# Shaping a nanobody to a HicB family antitoxin

A protein surface that mixes oily and charged side chains poses a double problem. A binder has to cover the nonpolar groups closely, yet leave the neighboring charges access to water or give them a polar partner. The site considered here is such a surface, on a type II toxin-antitoxin system HicB family antitoxin from Mailhella. The binder is a 119-residue nanobody.

Target sequence, possibly a single domain: MMQHYFAAFCPESDGRYTVFFPDLPDLRTSGNDIDDAMTMARNVLKHHLEHMSRQGENLPVPSAIEEARFKAVLLYEKLSVMPDGEVLFPLIPAPDMDKTPMSISVSLPRNALTALDRKAALAGMTRDGYITAMALE

Starting nanobody: QVQLVESGGGLVQAGGTLKLSCAASGSSISFYPLAWYRQAPGKQRELVASIDIRGGTEYADSVKGRFTISKDNAENTLYLRMNSLKPEDTAVYYCKALRLENNRFLEYWGQGTQVTVSS

Backbone model:
Amino acid sequence: MMQHYFAAFCPESDGRYTVFFPDLPDLRTSGNDIDDAMTMARNVLKHHLEHMSRQGENLPVPSAIEEARFKAVLLYEKLSVMPDGEVLFPLIPAPDMDKTPMSISVSLPRNALTALDRKAALAGMTRDGYITAMALE
Amino acid sequence: QVQLVESGGGLVQAGGTLKLSCAASGSSISFYPLAWYRQAPGKQRELVASIDIRGGTEYADSVKGRFTISKDNAENTLYLRMNSLKPEDTAVYYCKALRLENNRFLEYWGQGTQVTVSS
Repeated sequence: MMQHYFAAFCPESDGRYTVFFPDLPDLRTSGNDIDDAMTMARNVLKHHLEHMSRQGENLPVPSAIEEARFKAVLLYEKLSVMPDGEVLFPLIPAPDMDKTPMSISVSLPRNALTALDRKAALAGMTRDGYITAMALE
Repeated sequence: QVQLVESGGGLVQAGGTLKLSCAASGSSISFYPLAWYRQAPGKQRELVASIDIRGGTEYADSVKGRFTISKDNAENTLYLRMNSLKPEDTAVYYCKALRLENNRFLEYWGQGTQVTVSS
């Protein structure tokens, strides 16, 4: 199941944003503009949650907007962030962490299946592993 | 909108105890995350302790185990109990209320109270 976490986008005087996550107080990034900040937020959230998962840590329960705003106020003091304007609170999608395998059936042209298996072999993967890697890339 | 006035500072011997008070007026402290800061001569102002509206507390490493932040919503007052005081704790202590209004951080500060710890 995919979850979403609020981020806090703190504008700087030069149009850049400092980004932190109220539910993940150690997670911080920045962006050169709002589009870059969104890209950076998604990337750092993905990496951070994958790391927590590999370490066996429970993922925090995402806060509702009111709780996220409250946590941002407390983190503001610890982070020494001085926003130059209105702080934005976008929802950032977390990656789907469900790795439950499912069996499917597909029909491919023989030449496409041969090419797929060749690419998988060159990558040192099984057919299933190669398909998985391409889908999650 | 909220006004904050600190009191309870003074001169104390190392190892001693003080209790600082921060009286609030103009608004209820129940609506604000609150904090104590301190500033020693020649140093930057630093966070000492904070308390959120749900009562959760956090402390700077340098004071953990020695200082206790608390509040009394009925008396509209924030407290800092300081035990086992050291000369390094000498500073002007400030209380702070913080609010996010229209997605802007607004800070409300007291004028400070001096704490001096002699060796």

Every structure and outcome below is a computer prediction, untested by experiment. Residues are numbered sequentially along each chain, not by an antibody scheme. Each mutant is built on and compared with the baseline, the best design up to that point.

## The nanobody's CDR2 and CDR3 loops

L100Q/F105P, both in CDR3, is predicted to impair binding. Glutamine makes position 100 polar, while proline removes an aromatic ring and restricts the backbone. Neither the starting design nor this mutant has a reliable placement on the target, so no particular contact can be blamed.

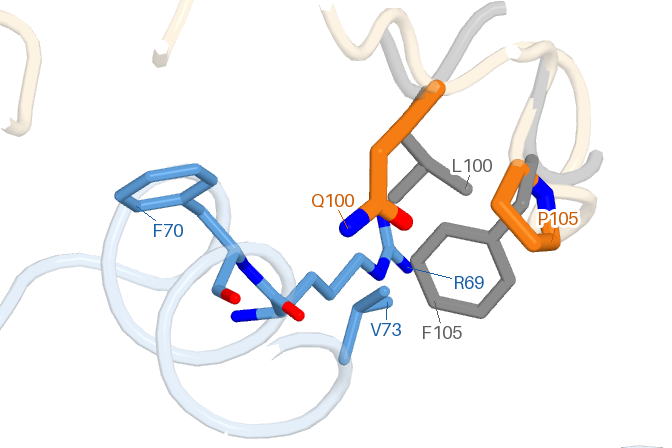
L100Q/F105P near target Arg69, Phe70 and Val73, with the old binder laid onto the new pose, old side chains in gray, new ones in orange and target residues in blue. Throughout, dashed lines are the polar contacts of just the one model drawn; some don't hold up in repeat predictions, and the text doesn't count them.

With D52I/N103F, predicted binding is reduced. A polar residue in CDR2 and another in CDR3 both become hydrophobic, but the added oily surface yields no well-defined complex.

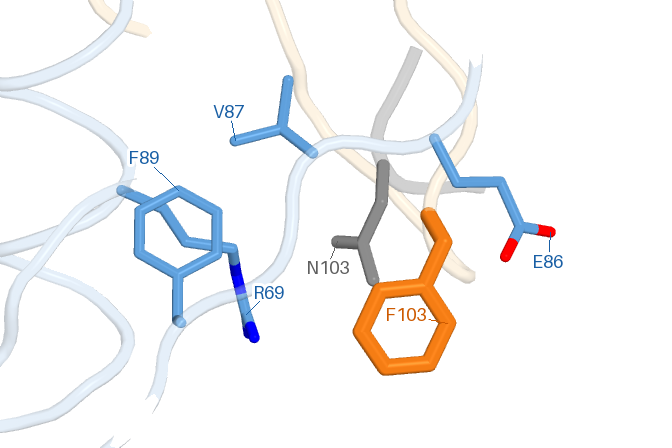
N103F with target Arg69, Glu86, Val87 and Phe89.

E58W/N103A is predicted to be harmful. It trades an acid in CDR2 for a bulky ring and trims the CDR3 asparagine to a methyl group. The docking remains too uncertain to explain why.

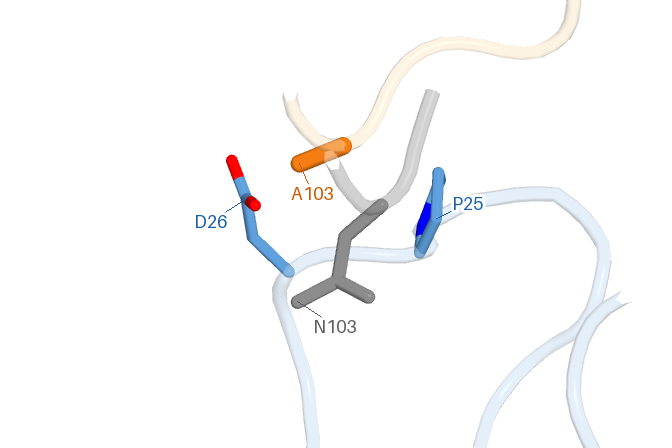
N103A near target Pro25 and Asp26, with the old binder laid onto the new pose.

For F105L alone, computed binding goes down. Leucine keeps the position hydrophobic but lacks the flat ring, and the nanobody again finds no convincing orientation. The starting design remains the baseline.

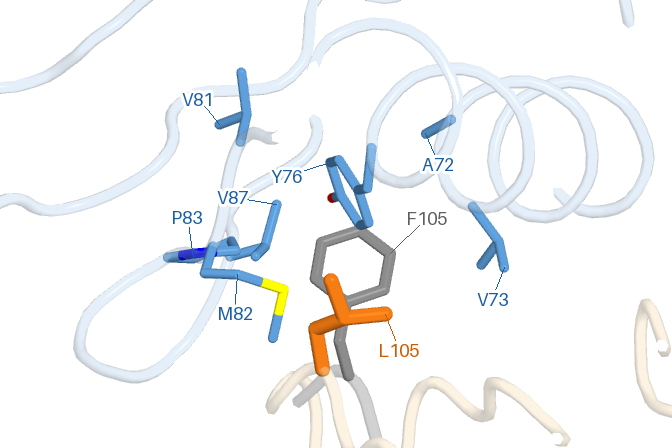
F105L among target residues including Val73, Tyr76, Pro83 and Val87.

I53T, in CDR2, is predicted to improve binding greatly. The nanobody now takes up a definite position, with Thr53 just grazing the target's Phe70. So light a touch does not explain the gain. Threonine is branched like isoleucine but smaller and more polar, and may suit the loop's shape or a partly exposed location better. This mutant becomes the baseline.

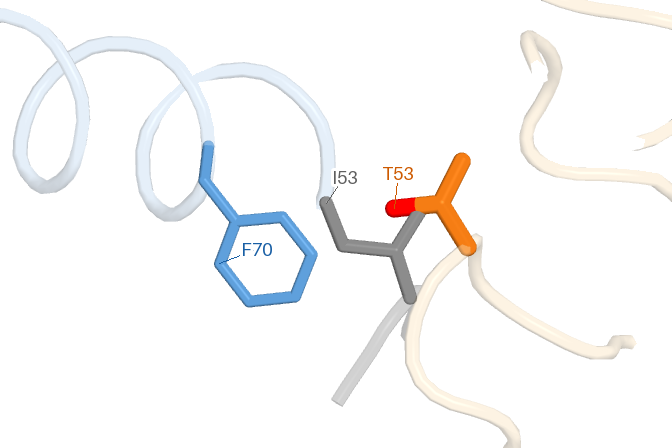
I53T beside target Phe70.

## CDR3 and the target's loop

N103R/F105H makes computed binding fall sharply. In the baseline, the nanobody's Asn103 hydrogen-bonds to target Arg69 and Glu86, rests against Glu86 and Phe89, and makes a backbone-to-backbone hydrogen bond with Val87. Its Phe105 nestles among target Ala72, Val73, Tyr76, Pro83 and Val87.

The mutant has no dependable pose. Arginine would bring a positive charge near Arg69, and histidine would put a polar ring in a largely nonpolar patch. Either could be responsible.

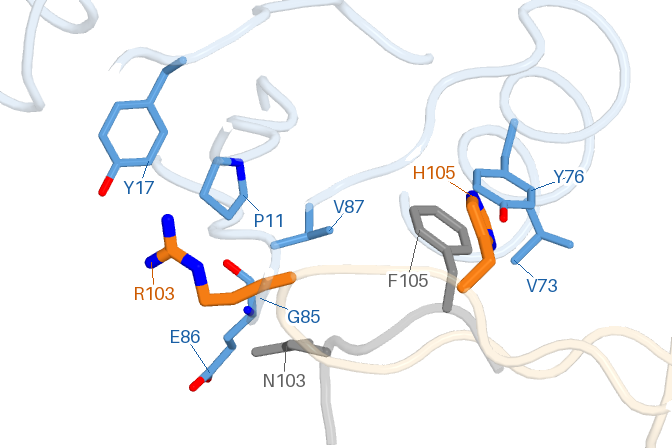
N103R/F105H laid onto the earlier pose, with target residues including Val73, Tyr76, Glu86 and Val87.

R99I is predicted to be very harmful. Arg99 in CDR3 has no consistent contact with the target, yet the complex becomes uncertain when isoleucine replaces it. The contacts offer no explanation, though the arginine may support the loop's conformation or contribute useful charge.

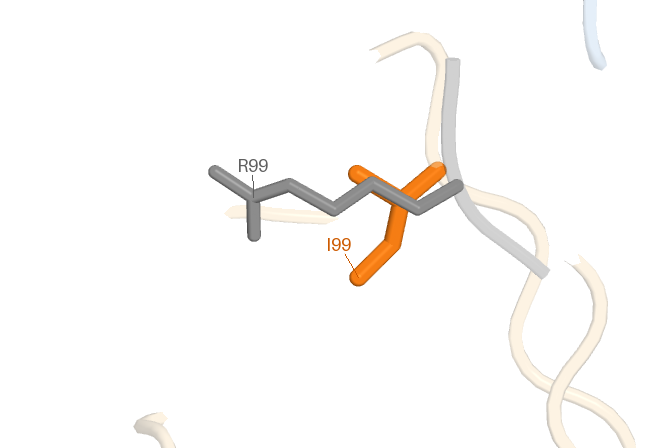
R99I, with no target residue close enough to be drawn.

Predicted binding is much reduced by T53A/R104S. Both side chains shrink: Thr53, at the edge of target Phe70, and Arg104, which lies along target Gly85 and Glu86. The mutant no longer docks clearly, and the pair does not reveal which loss matters more.

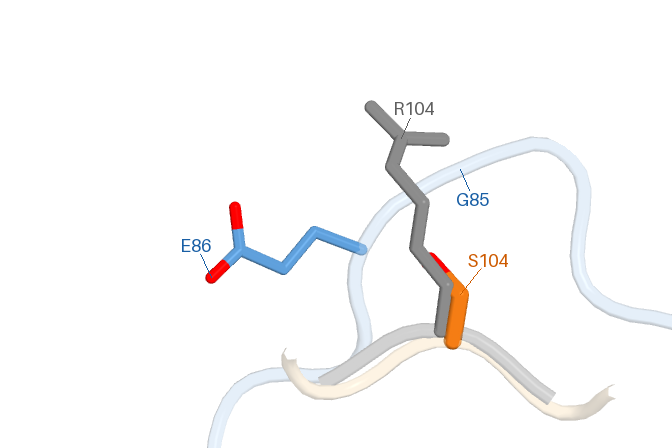
R104S with target Gly85 and Glu86.

## CDR2 and CDR3 along the target's helix and loop

E58D is predicted to impair binding. The nanobody's Glu58 forms a salt bridge with target Lys78, and Asp58 forms it too, so the contacts do not account for the decline. With one methylene less, aspartate may reach the lysine less comfortably.

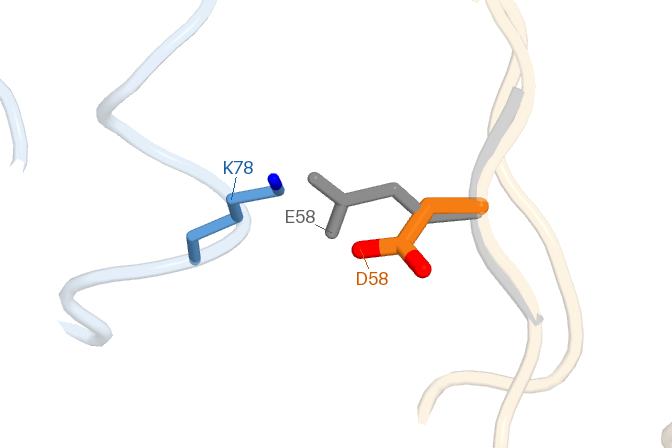
E58D with target Lys78, the old binder laid onto the new pose.

With T53F/N103Y, computed binding drops steeply. Two small polar residues become large aromatics, and the model loses its clear orientation. A ring at 53 might seem a natural partner for target Phe70, but it may crowd the loop. Tyrosine at 103 is also unlikely to reproduce asparagine's short-reach hydrogen bonds to target Arg69 and Glu86.

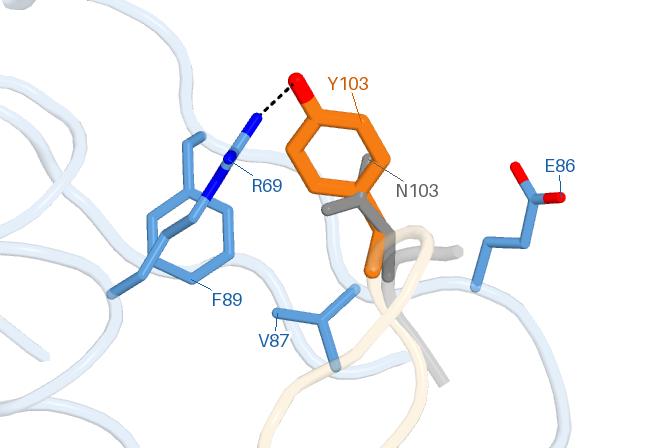
N103Y with target Arg69, Glu86, Val87 and Phe89.

R54K/F105L is predicted to weaken binding severely. In CDR2, Arg54 forms a salt bridge with target Glu67 and leans on Phe70, while Phe105 covers the patch around target Val73 and Tyr76. The replacements preserve positive charge and hydrophobicity respectively, yet no trustworthy pose survives.

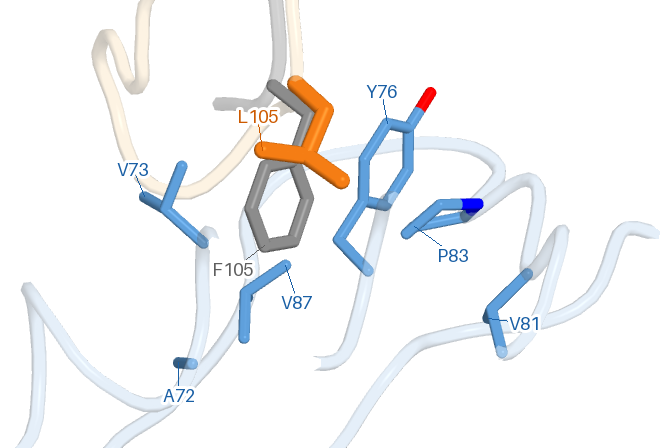
F105L from the double mutant, laid onto the earlier pose, with target residues including Val73, Tyr76 and Pro83.

F105L by itself, now on the Thr53 baseline, is predicted to be very harmful. It is enough to unsettle the complex without any change at 54. Leucine probably cannot span the patch from the target's helix to Pro83 and Val87 in its loop as the broader phenyl ring does.

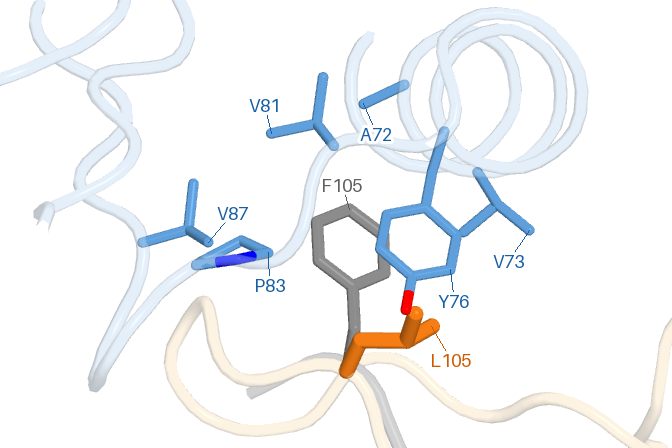
The single replacement F105L laid onto the earlier pose, with target residues including Ala72, Val73, Tyr76 and Val87.

For F105E, predicted binding is greatly reduced. The ring's contacts give way to an unresolved complex. Glutamate would put a charge among mostly nonpolar groups, with little to repay the loss of its surrounding water. Together with the leucine result, this suggests that the position needs both bulk and hydrophobicity.

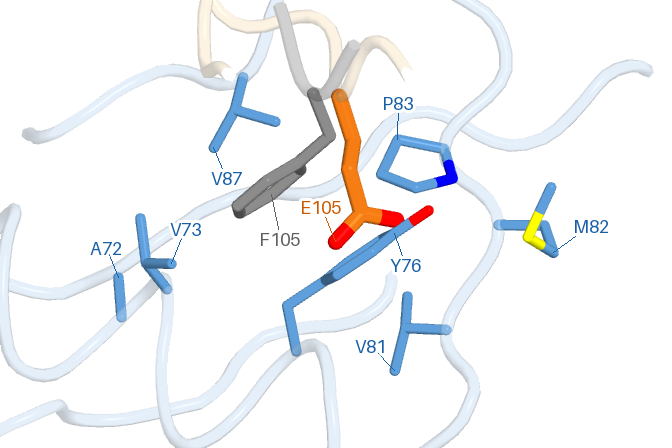
F105E laid onto the earlier pose, with target residues including Val73, Tyr76, Pro83 and Val87.

R104G sends computed binding far down. The side chain that lay against target Gly85 and Glu86 is gone, and the placement becomes doubtful. Arginine may matter for its length and for its charge near an acidic loop, although it shows no salt bridge. Serine, tried earlier in a pair, lacks both features too, and glycine may also loosen CDR3.

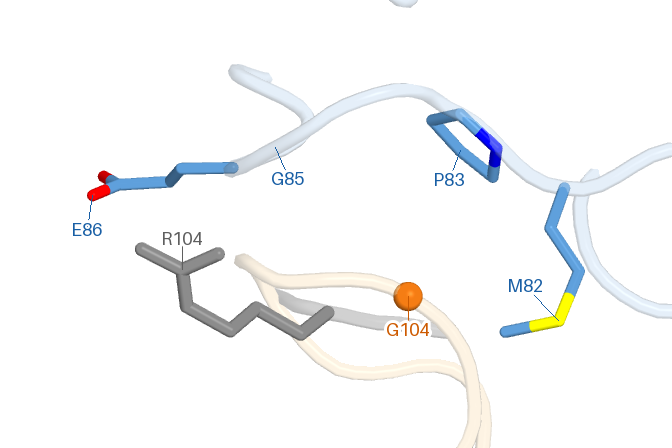
R104G with target Met82, Pro83, Gly85 and Glu86.

R54S/L100E is predicted to impair binding badly. Serine cannot make Arg54's salt bridge to target Glu67, and glutamate puts a charge where Leu100 touches target Arg69, Val73 and Phe89. An acid could in principle pair with Arg69, but this mutant settles into no reliable arrangement, and the two effects cannot be separated. The baseline still carries only I53T.

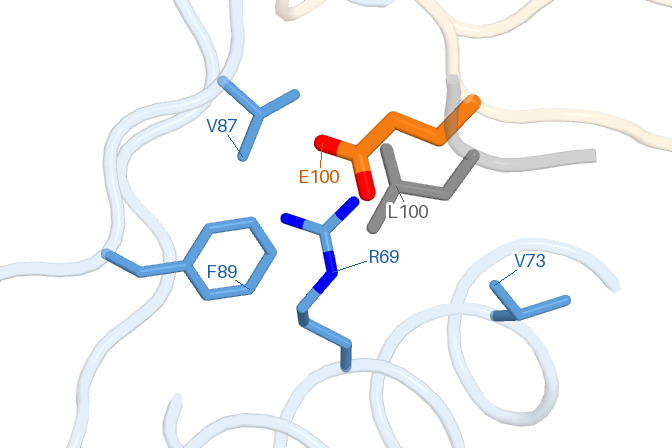
L100E laid onto the earlier pose, with target Arg69, Val73, Val87 and Phe89.

## The target's helix around Val73

P33F/E101L is predicted to improve binding by a wide margin. In CDR1, Pro33 touches only target Val73, whereas Phe33 reaches Val73, Leu74 and Glu77. In CDR3, neither Glu101 nor Leu101 holds a lasting contact with the target.

Wider coverage of the helix is a plausible source of the gain, but removing an acid near a glutamate-rich site could help too, and neither replacement is tested alone. Some contacts disappear along the way: the nanobody's Leu100 leaves Val73, Asn103 loses its hydrogen bond to Glu86, and Glu107 loses one to Tyr76. Both replacements are carried into the new baseline.

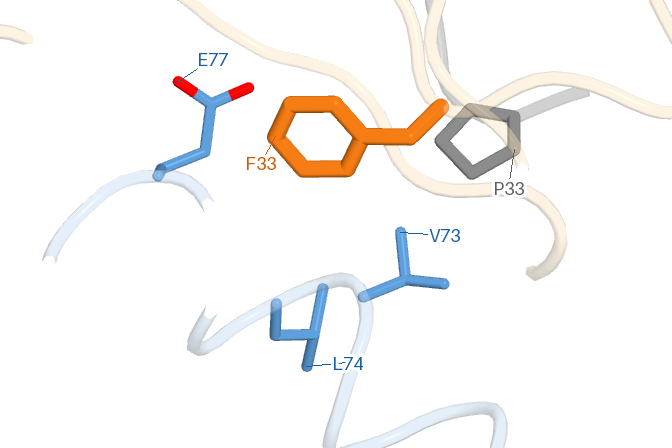
P33F with target Val73, Leu74 and Glu77.

With R54K/L98Q, predicted binding is strongly reduced. Lys54 retains the salt bridge to target Glu67 and the contact with Phe70. In CDR3, Leu98 lies against target Val73 and Tyr76, but Gln98 keeps only Tyr76. Losing nonpolar cover over Val73 is the likelier cause, although a cost from the lysine cannot be excluded.

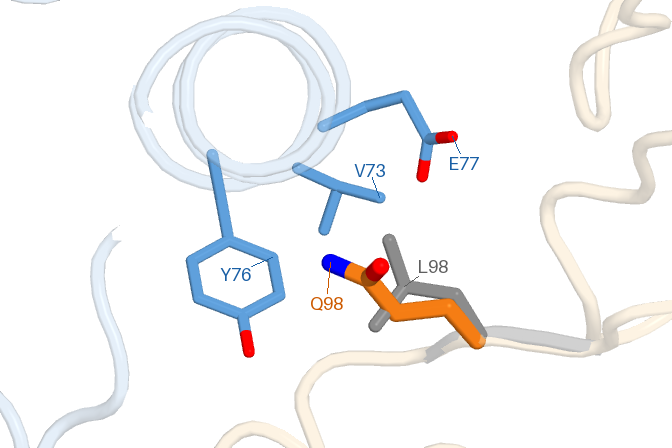
L98Q with target Val73, Tyr76 and Glu77.

F33L is predicted to be harmless, leaving binding about the same. Leu33 touches target Val73, Leu74 and Glu77 just as Phe33 does, and the nanobody's Glu107 regains its hydrogen bond to Tyr76. Unlike position 105, this one appears to accept an aliphatic side chain as readily as a ring. With no clear gain, the baseline keeps Phe33.

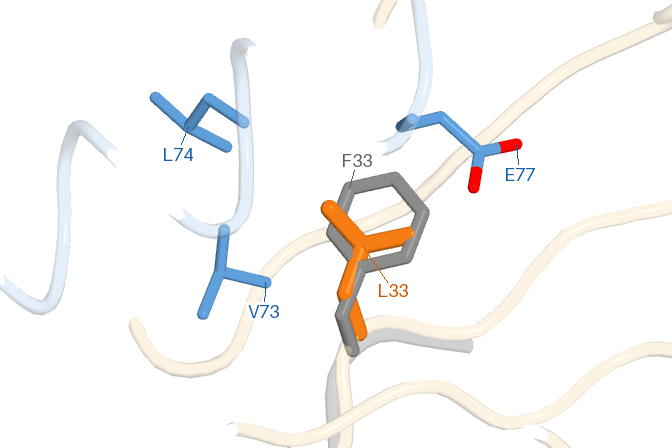
F33L with target Val73, Leu74 and Glu77.

## What this target wants

The best design carries P33F/I53T/E101L. It has a confidently modelled interface and far better predicted binding than the start.

Final nanobody: QVQLVESGGGLVQAGGTLKLSCAASGSSISFYFLAWYRQAPGKQRELVASIDTRGGTEYADSVKGRFTISKDNAENTLYLRMNSLKPEDTAVYYCKALRLLNNRFLEYWGQGTQVTVSS

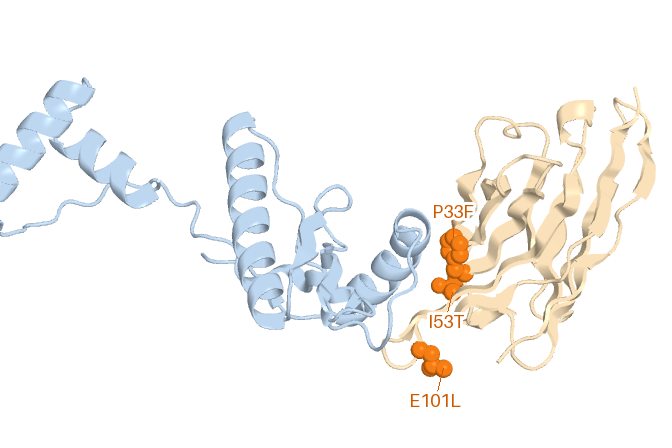
The whole final complex, with the target in pale blue, the binder in pale orange and the side chains that differ from the start as orange spheres.

The predictions favor hydrophobic cover for the target's helix around Val73. On the nanobody, that means phenylalanine or leucine at 33, leucine at 98, and above all phenylalanine at 105, which spans the helix and the loop. Leu100 extends the cover to target Arg69 and Phe89.

Polar partners surround this core in the model. The nanobody's Arg54 pairs with target Glu67, while its Lys96 and framework Tyr37 both engage Glu77. Asn103 hydrogen-bonds to target Arg69 and to the backbone of Val87, Arg104 lies along Gly85 and Glu86, Asp52 rests on Phe70 and Leu74, and Glu107 touches Met82. Arg104 has support from a single replacement, whereas the others are changed only in pairs or not at all.

The predictions also favor threonine at 53 and arginine at 99, although contacts explain neither preference. They argue against shrinking or charging position 105, stripping the side chain from 104 and shortening the acid at 58. Less directly, they discourage polar residues at 98 and 100 and bulky ones at 53 and 103. A chemically conservative replacement needs judging position by position: changing phenylalanine to leucine is predicted to be harmless at 33 and very harmful at 105.